# Side-chain changes in a minibinder against an ANTAR domain

The target was an ANTAR domain from Lachnospiraceae: MSSSIVIALPKIEDAKKIRTILNRHGLTVASVCSSVSNALASISELDSGVLICGYKLTDAYYKDALDDLPQYFEMLLLASQRIIDEAPNSVSTVQMPMKASVLIDTVNDMLYHLERRIKKEKKKPKPRSEKEQNYISNAKRLLMEKNQMTEEEAYRHIQKCSMDSGTNMVETAQMLLMLMYDEI

The starting design was a 91-residue minibinder: MSQAEKIREELRLLYRFLRFVRKIFGADEEVIKELAKEIEELAKEYYKIYRELKKTGKEVDISGLKEKKKKILKKARKYYFEMLKKELEEQ

Computed backbone of the complex, before any changes:
């Protein structure tokens, strides 16, 4: 199972308590933190999973983390009912105070459905737009120019980076362009 | 596009780049750990500015952060081409 759990709560000791509960039930927590910035940094190392998040962290509100979650990360918001009533319907929630069983069941359900979505979406690649194809074409050209690769070698290299990084071809090309092109 | 939106997009790119660096270059080498830390710290600086910009609405000079980004990218580029050269020689 490649999915992970990150916990971001304003008091790090509360995050550690949640980690202990989850660990006791076979759910491994990759990171605990108290800020949106640290949560997103931790998530950048992971392929997929669940961010368990409080309403207000040390540096921002949960919506700032929600807006920046990568494709296969989903949020579980731990909050009072008043806050839950105003949360977007797309966000899973657990009302505080909570029973450990509710937390564990919710996380297990989220991980189960996330894994099914990942498998389903990897079977149905969508067509690229003209802009997205331009990223790939430009990355090929720079690899050919700077490393004396043939077009086939450049394309295979992008494919290898895509497989190794776990990101699609367009995003991989964008990262290689950022790396190779001296443009800000 | 507002400055806040531009900084938010830059943040998304920096976090994606951080993941890319760790996955492609190998997270265990000390030079890569240092590079990843520099990217992470830069992202944190952009995030602080993003939050202040949302609070105050006052545009901020980010030329210093852009220069820091250029230096980090030059280091990453050098390491990347060294890795490519090794891989082509091993074929």
């Amino acid at each position: 199972m490649s999915s992970s759990i990150v916990i971001a709560l304003p008091k790090i000791e509360d995050a550690k308590k949640i980690r202990t509960i989850l660990n006791r039930h076979g759910l491994t927590v990759a990171s605990v933190c108290s800020s949106v910035s640290n949560a997103l940094a931790s998530i950048s190392e992971l392929d997929s999973g669940v961010l368990i998040c409080g309403y207000k962290l040390t540096d921002a509100y949960y919506k700032d983390a929600l807006d920046d979650l990568p494709q296969y990360f989903e949020m579980l918001l731990l909050a009072s009912q008043r806050i839950i009533d105003e949360a977007p319907n797309s966000v899973s929630t657990v009302q505080m105070p909570m029973k450990a069983s509710v937390l564990i069941d919710t996380v297990n359900d989220m991980l189960y459905h996330l894994e099914r979505r990942i498998k389903k979406e990897k079977k149905k690649p969508k067509p690229r737009s003209e802009k997205e194809q331009n990223y790939i074409s430009n990355a090929k050209r720079l690899l050919m120019e700077k490393n004396q690769m043939t077009e086939e070698e450049a394309y295979r290299h992008i494919q290898k980076c895509s497989m190794d990084s776990g990101t699609n071809m367009v995003e991989t090309a964008q990262m290689l362009l950022m790396l190779m092109y001296d443009e800000i | 596009m507002s400055q806040a939106e531009k900084i938010r997009e830059e943040l998304r790119l920096l976090y994606r780049f951080l993941r890319f660096v760790r996955k492609i270059f190998g997270a265990d080498e000390e030079v890569i750990k240092e590079l990843a830390k520099e990217i992470e710290e830069l992202a944190k600086e952009y995030y602080k500015i993003y939050r202040e910009l949302k609070k105050t609405g006052k545009e901020v000079d980010i030329s210093g952060l852009k220069e820091k980004k250029k230096k980090i990218l030059k280091k990453a580029r050098k390491y990347y081409f060294e890795m490519l050269k090794k891989e082509l020689e091993e074929q």

The site combined a hydrophobic surface, around target Met175, Leu176, Met178, Leu179 and Met180, with an acidic region where target Asp47, Asp59, Asp64 and Asp68 accompanied Leu40 and Ala41. Binder helix 1 spanned both, while helix 2 faced the acidic region and helix 3 the hydrophobic surface.

All complexes were computed models, and the outcomes drawn from them were predictions rather than measurements. Each trial changed the best design so far, called the reference.

## Helix 1 and the methionine-rich surface

Following Y15N, F17Q, K70E and R77Y in trial 1, the binder was predicted to bind far more weakly. Binder Tyr15 had rested on target Leu40 and Ala41, and Phe17 on target Met175, Met178 and Leu179. Binder Arg77 had hydrogen-bonded to the backbone of target Leu179, whereas Lys70 was peripheral. The variant could not be placed reliably, so its contacts were unknown. Losing two aromatic rings plausibly contributed, but no change was isolated. The starting design remained the reference.

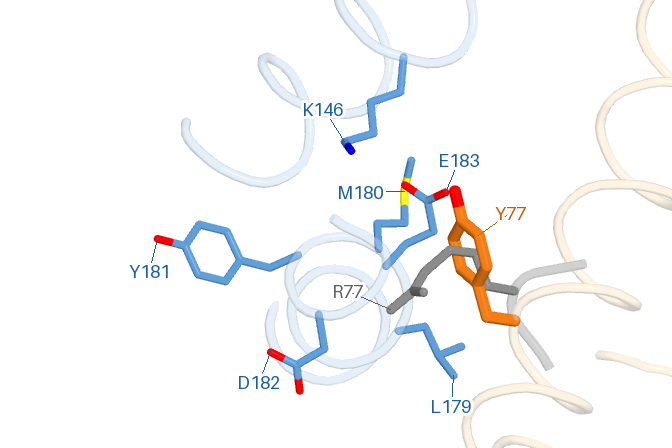
R77Y near target Leu179 and Met180, with the old side chain in gray, the new one in orange and target residues in blue. In every panel, a dashed line is a polar contact in that particular model; the description keeps to bonds found in a majority of the models.

In trial 2, the predicted effect of R16P, F17L, R22N and L88K was stronger binding. Binder Pro16 still touched target Met175 but lacked arginine's salt bridge to Glu171. Leu17 kept target Met175 and Met178 while releasing Leu179, and Asn22 gave up a salt bridge to target Glu45. Lys88 exchanged packing against target Met149 for a hydrogen bond to the Asn147 backbone. Binder Leu13 also settled against target Gln174 and Met178, which may have helped offset the lost ion pairs. Credit could not be divided among the four changes, and all were carried forward.

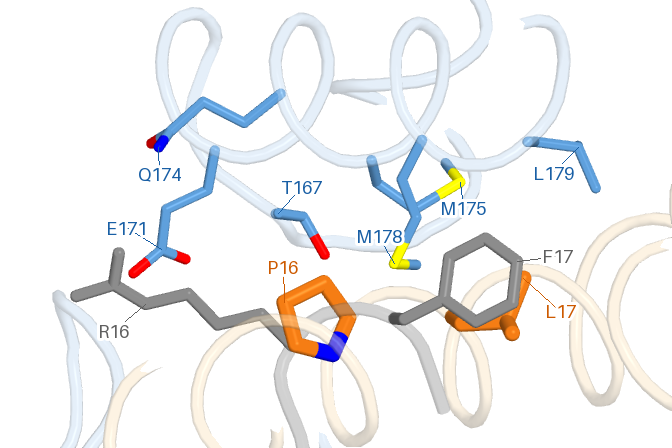
F17L and R16P beside target Glu171, Met175, Met178 and Leu179.

Against the target, the L17I variant of trial 3 was predicted to perform worse than the reference. Both isomers touched target Met175 and Met178, and binder Arg77 gained contacts with target Met180, so the contacts did not explain the decline. Isoleucine branches closer to the backbone and may have suited the helix less well. Leucine stayed.

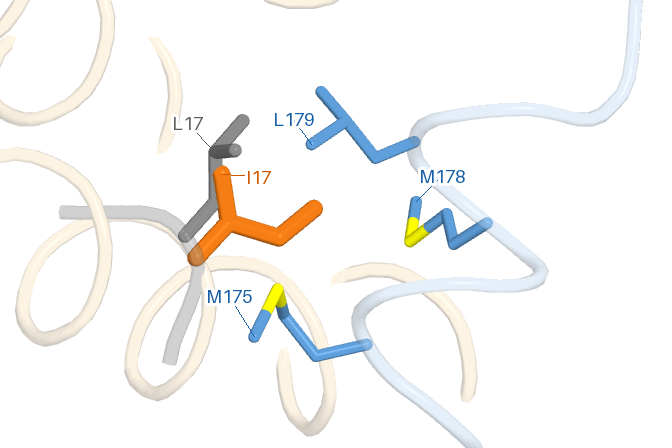
L17I beside target Met175, Met178 and Leu179.

## The acidic region and its neighbors

The R51Y variant of trial 4 was compared with the reference, and its predicted binding was judged better. On helix 2, Arg51 had lain against target Asp59 and Ala60 without forming a salt bridge. Tyrosine kept both contacts and reached target Tyr61, suggesting that a broad ring served this loop better than a charge. Binder Lys54 also gained a salt bridge to target Asp64, although some contacts elsewhere lapsed. R51Y joined the reference.

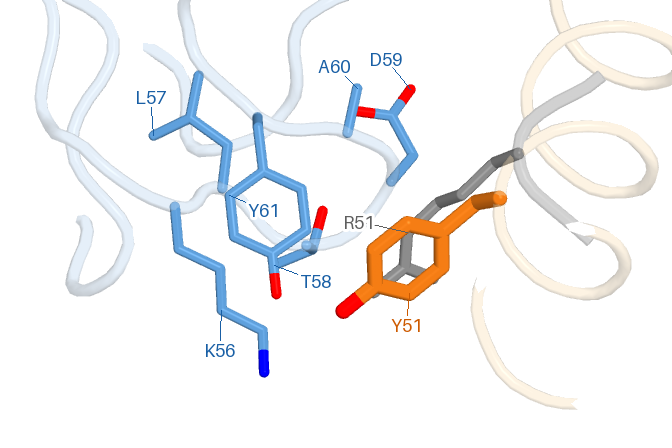
R51Y beside target Asp59, Ala60 and Tyr61.

In trial 5, the modeled grip of the Y15R variant on the target loosened. The tyrosine on helix 1 had covered target Leu40 and Asp68, whereas arginine lay against target Ser44 and hydrogen-bonded to the Leu46 backbone. Binder Arg19 lost its contacts with target Ile43, Ser44 and Pro70 and found others, so the two arginines may have competed for space. The change was discarded.

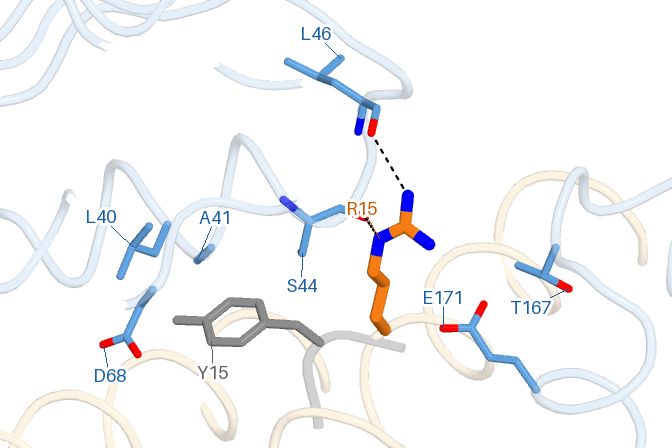
Y15R among target Leu40, Ser44, Leu46 and Asp68.

The R8K variant of trial 6 was expected to show weaker binding than the reference. Arg8, early in binder helix 1, had formed a salt bridge with target Asp68, but lysine only grazed target Asp64, Asp67 and Asp68. The bridge from binder Lys54 to target Asp64 also disappeared. Positive charge alone seemed insufficient without arginine's reach and forked tip, and Arg8 was retained.

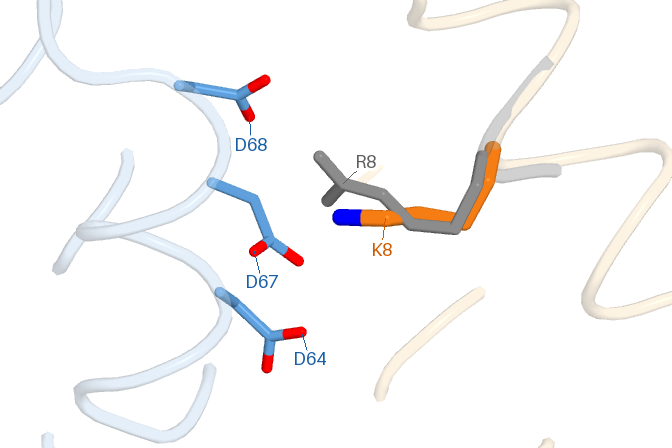
R8K facing target Asp64, Asp67 and Asp68.

## The surface from target Cys161 to Met180

Following L13M, L17P, E40L and R77K in trial 7, the binder was predicted to bind far more weakly. Binder Met13 and Pro17 both touched target Met175 and Met178, giving up Gln174 and Leu179, respectively. Binder Leu40 kept the contact with target Ala41, and Lys77 preserved a salt bridge to target Asp182. However, the binder shifted, and its Tyr15 left target Leu40. Proline can distort a helix, and a second one beside Pro16 may have been too much, although it was not tested alone. None of the changes was kept.

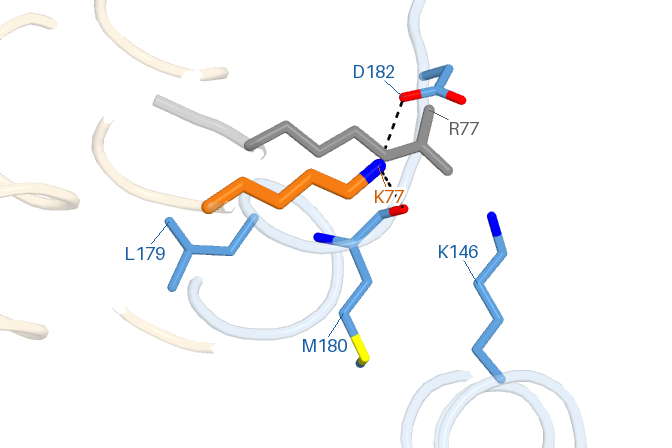
R77K near target Leu179, Met180 and Asp182.

In trial 8, the predicted effect of I24V was stronger binding. The smaller side chain on helix 1 stayed against target Cys161 and Ser165 but no longer touched Asp164. Binder Arg19 and Arg77 gained hydrogen bonds to the backbones of target Asp47 and Met178, respectively. Removing a methyl group may have let the binder seat more closely, and I24V was carried forward.

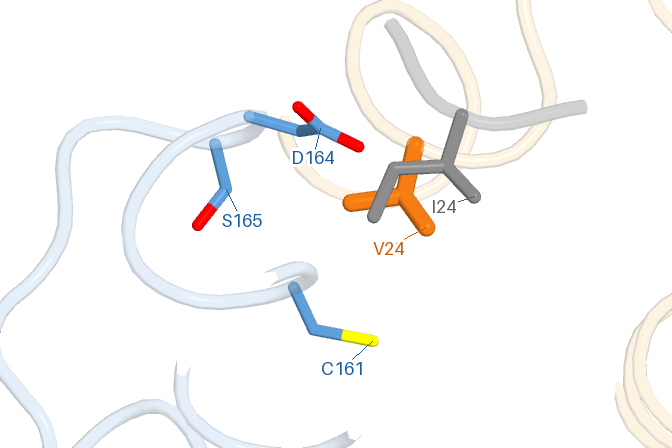
I24V beside target Cys161, Asp164 and Ser165.

## Aromatic contacts on helices 2 and 3

The Y47W variant of trial 9 performed worse than the reference in the predictions. Binder Tyr47 had nestled among target Val36, Leu40 and Ala60 while hydrogen-bonding to Asp68 and the Asp64 backbone. Tryptophan lay against target Ser37, Leu40, Ala41 and Asp68 without those bonds, and binder Tyr15 lost its usual partners. The site appeared to suit tyrosine's size and hydroxyl, and Tyr47 stayed.

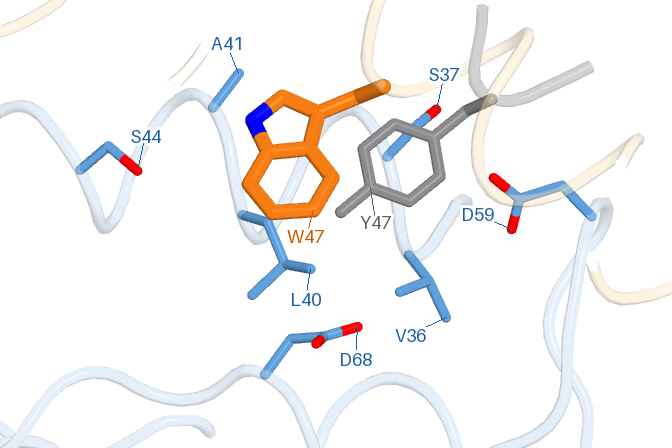
Y47W among target Val36, Ser37, Leu40 and Asp68.

Trial 10 combined L17E, L18I, Y80R and M83E, and its predicted binding was judged far worse. Binder Leu17 had touched target Met175, and Leu18 target Ser44. Binder Tyr80 had hydrogen-bonded to target His157 and packed against Leu176, Leu179 and Met180, while binder Met83 made little contact. No dependable arrangement emerged for the variant. Charges at positions 17 and 80 were plausibly costly against a hydrophobic surface, but their effects could not be separated from the rest. The reference stood.

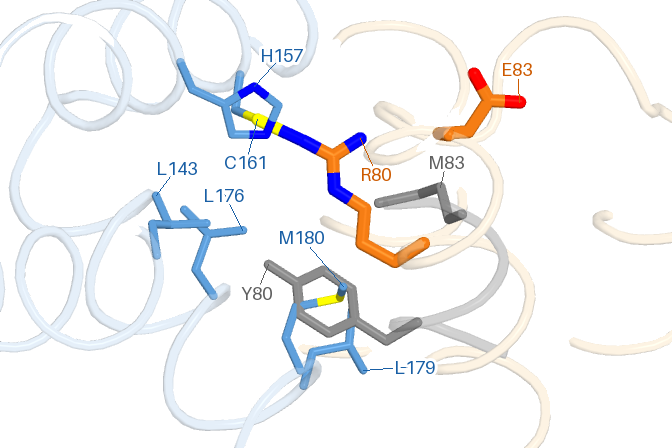
Y80R and M83E near target His157, Leu176, Leu179 and Met180.

## Polar contacts at target Asp68 and Asn38

In trial 11, the computed grip of the R8Y variant loosened. Binder Tyr8 hydrogen-bonded to target Asp68 in place of the salt bridge, and binder Tyr15 lost contact with that aspartate. A neutral hydroxyl was apparently a poor substitute for arginine, and the change was dropped.

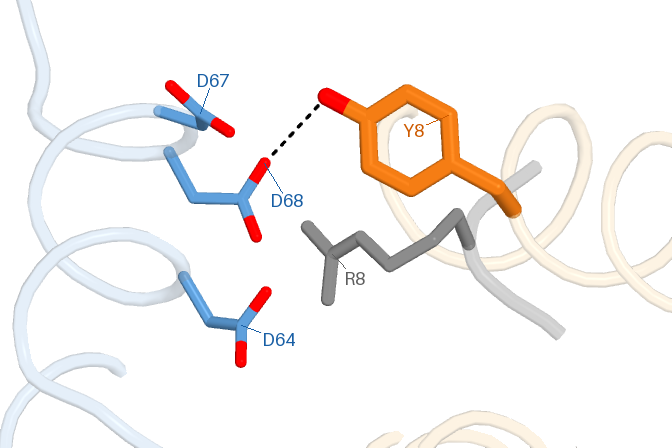
R8Y facing target Asp64, Asp67 and Asp68.

The K44Y variant of trial 12 was expected to bind more weakly than the reference. Both side chains reached from helix 2 to target Ser37, but only lysine hydrogen-bonded to Asn38. The ring gained no partner in exchange, which may explain the decline. Lys44 was retained.

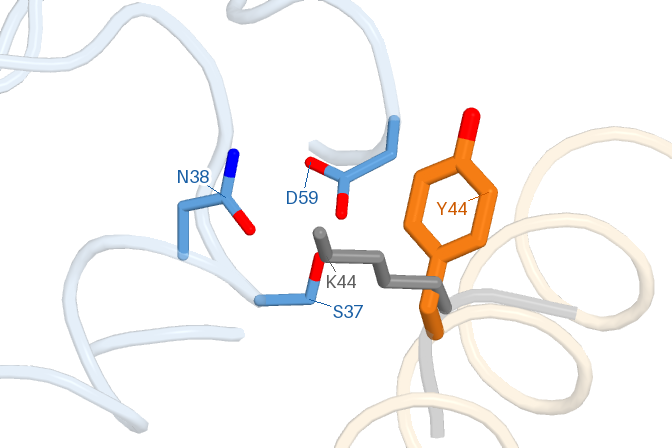
K44Y beside target Ser37, Asn38 and Asp59.

Following R8D in trial 13, predicted binding was far weaker. Binder Asp8 lost the salt bridge to target Asp68 and found no lasting partner, while binder Tyr51 and Lys54 lost target Tyr61 and Asp64, respectively. Repulsion from the acidic cluster probably explained why aspartate cost more than lysine or tyrosine had. The change was rejected.

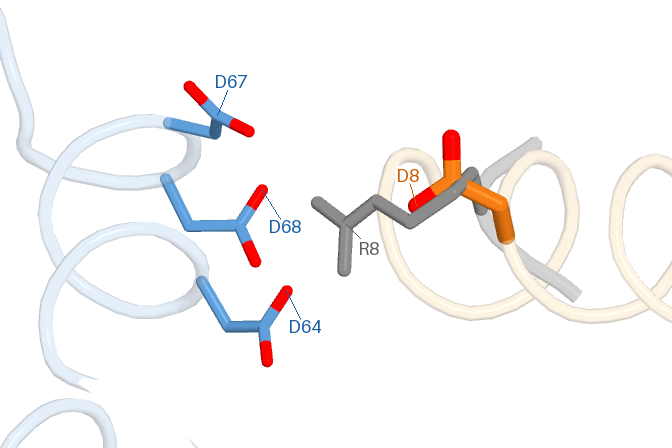
R8D facing target Asp64, Asp67 and Asp68.

## Around target Asp182 and Leu40

In trial 14, the expected effect of F81K was stronger binding. On helix 3, Phe81 had leaned on target Met180, whereas lysine formed a salt bridge with Asp182 in the adjoining loop. Binder Arg77 and Leu84 also gained packing against target Tyr181 and Leu143, respectively. This edge of the hydrophobic surface seemed to reward a complementary charge, and F81K joined the reference.

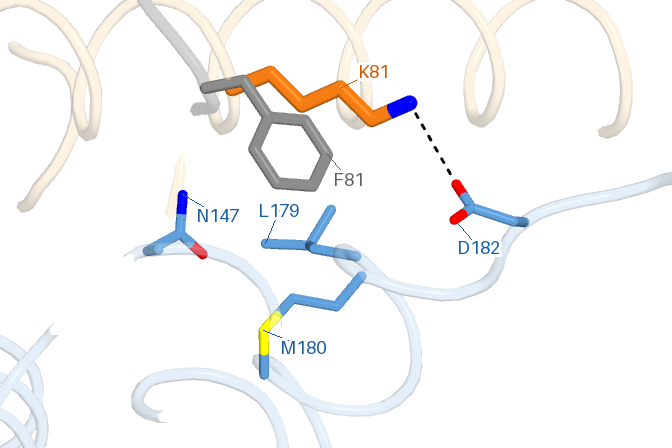
F81K near target Met180 and Asp182.

Against the target, the Y15H variant of trial 15 was predicted to perform worse than the reference. Histidine kept tyrosine's contacts with target Leu40 and Asp68, but binder Tyr47 lost target Asp64 and binder Tyr51 lost target Ala60. The larger ring may therefore have helped to position helix 2. Tyr15 stayed.

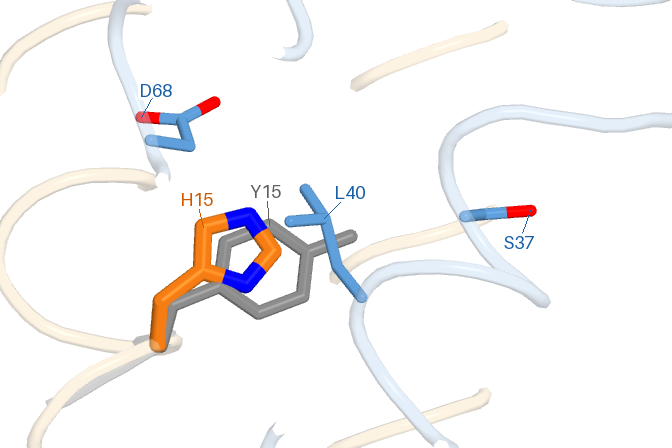
Y15H beside target Ser37, Leu40 and Asp68.

## The interface as a whole

The best design carried R16P, F17L, R22N, I24V, R51Y, F81K and L88K. Its interface was modeled with confidence, and it was predicted to bind far better than the start.

Its sequence was: MSQAEKIREELRLLYPLLRFVNKVFGADEEVIKELAKEIEELAKEYYKIYYELKKTGKEVDISGLKEKKKKILKKARKYYKEMLKKEKEEQ

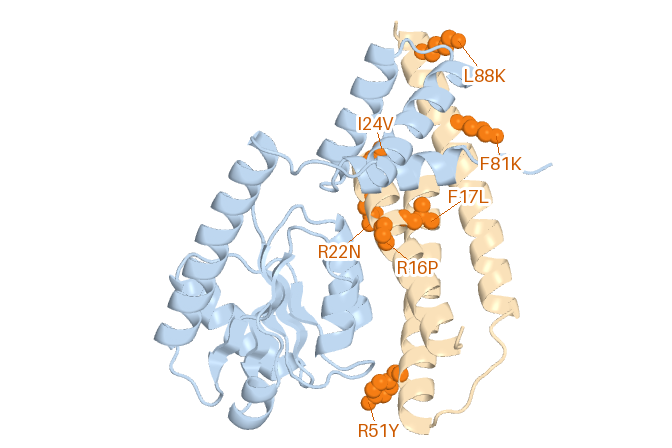
The final complex, with the target in pale blue, the binder in pale orange and side chains that differ from the start as orange spheres.

In the acidic region, the predictions favored binder Arg8 paired with target Asp68, Tyr15 and Tyr47 over target Leu40, Lys44 near target Ser37, and Tyr51 against the target's Asp59 to Tyr61 loop. Across the hydrophobic surface, they favored leucine over isoleucine at binder position 17, a compact valine at 24, and lysine at 81 to meet target Asp182. Binder Arg19 supplied hydrogen bonds to the target backbone, and binder Phe20 and Tyr80 supplied broad aromatic packing, although none of these was changed alone.

The predictions disfavored every replacement tried for binder Arg8, especially an acid, as well as arginine or histidine at 15, tyrosine at 44 and tryptophan at 47. Less directly, the combined changes argued against polar residues or proline at binder position 17 and against a charge at 80.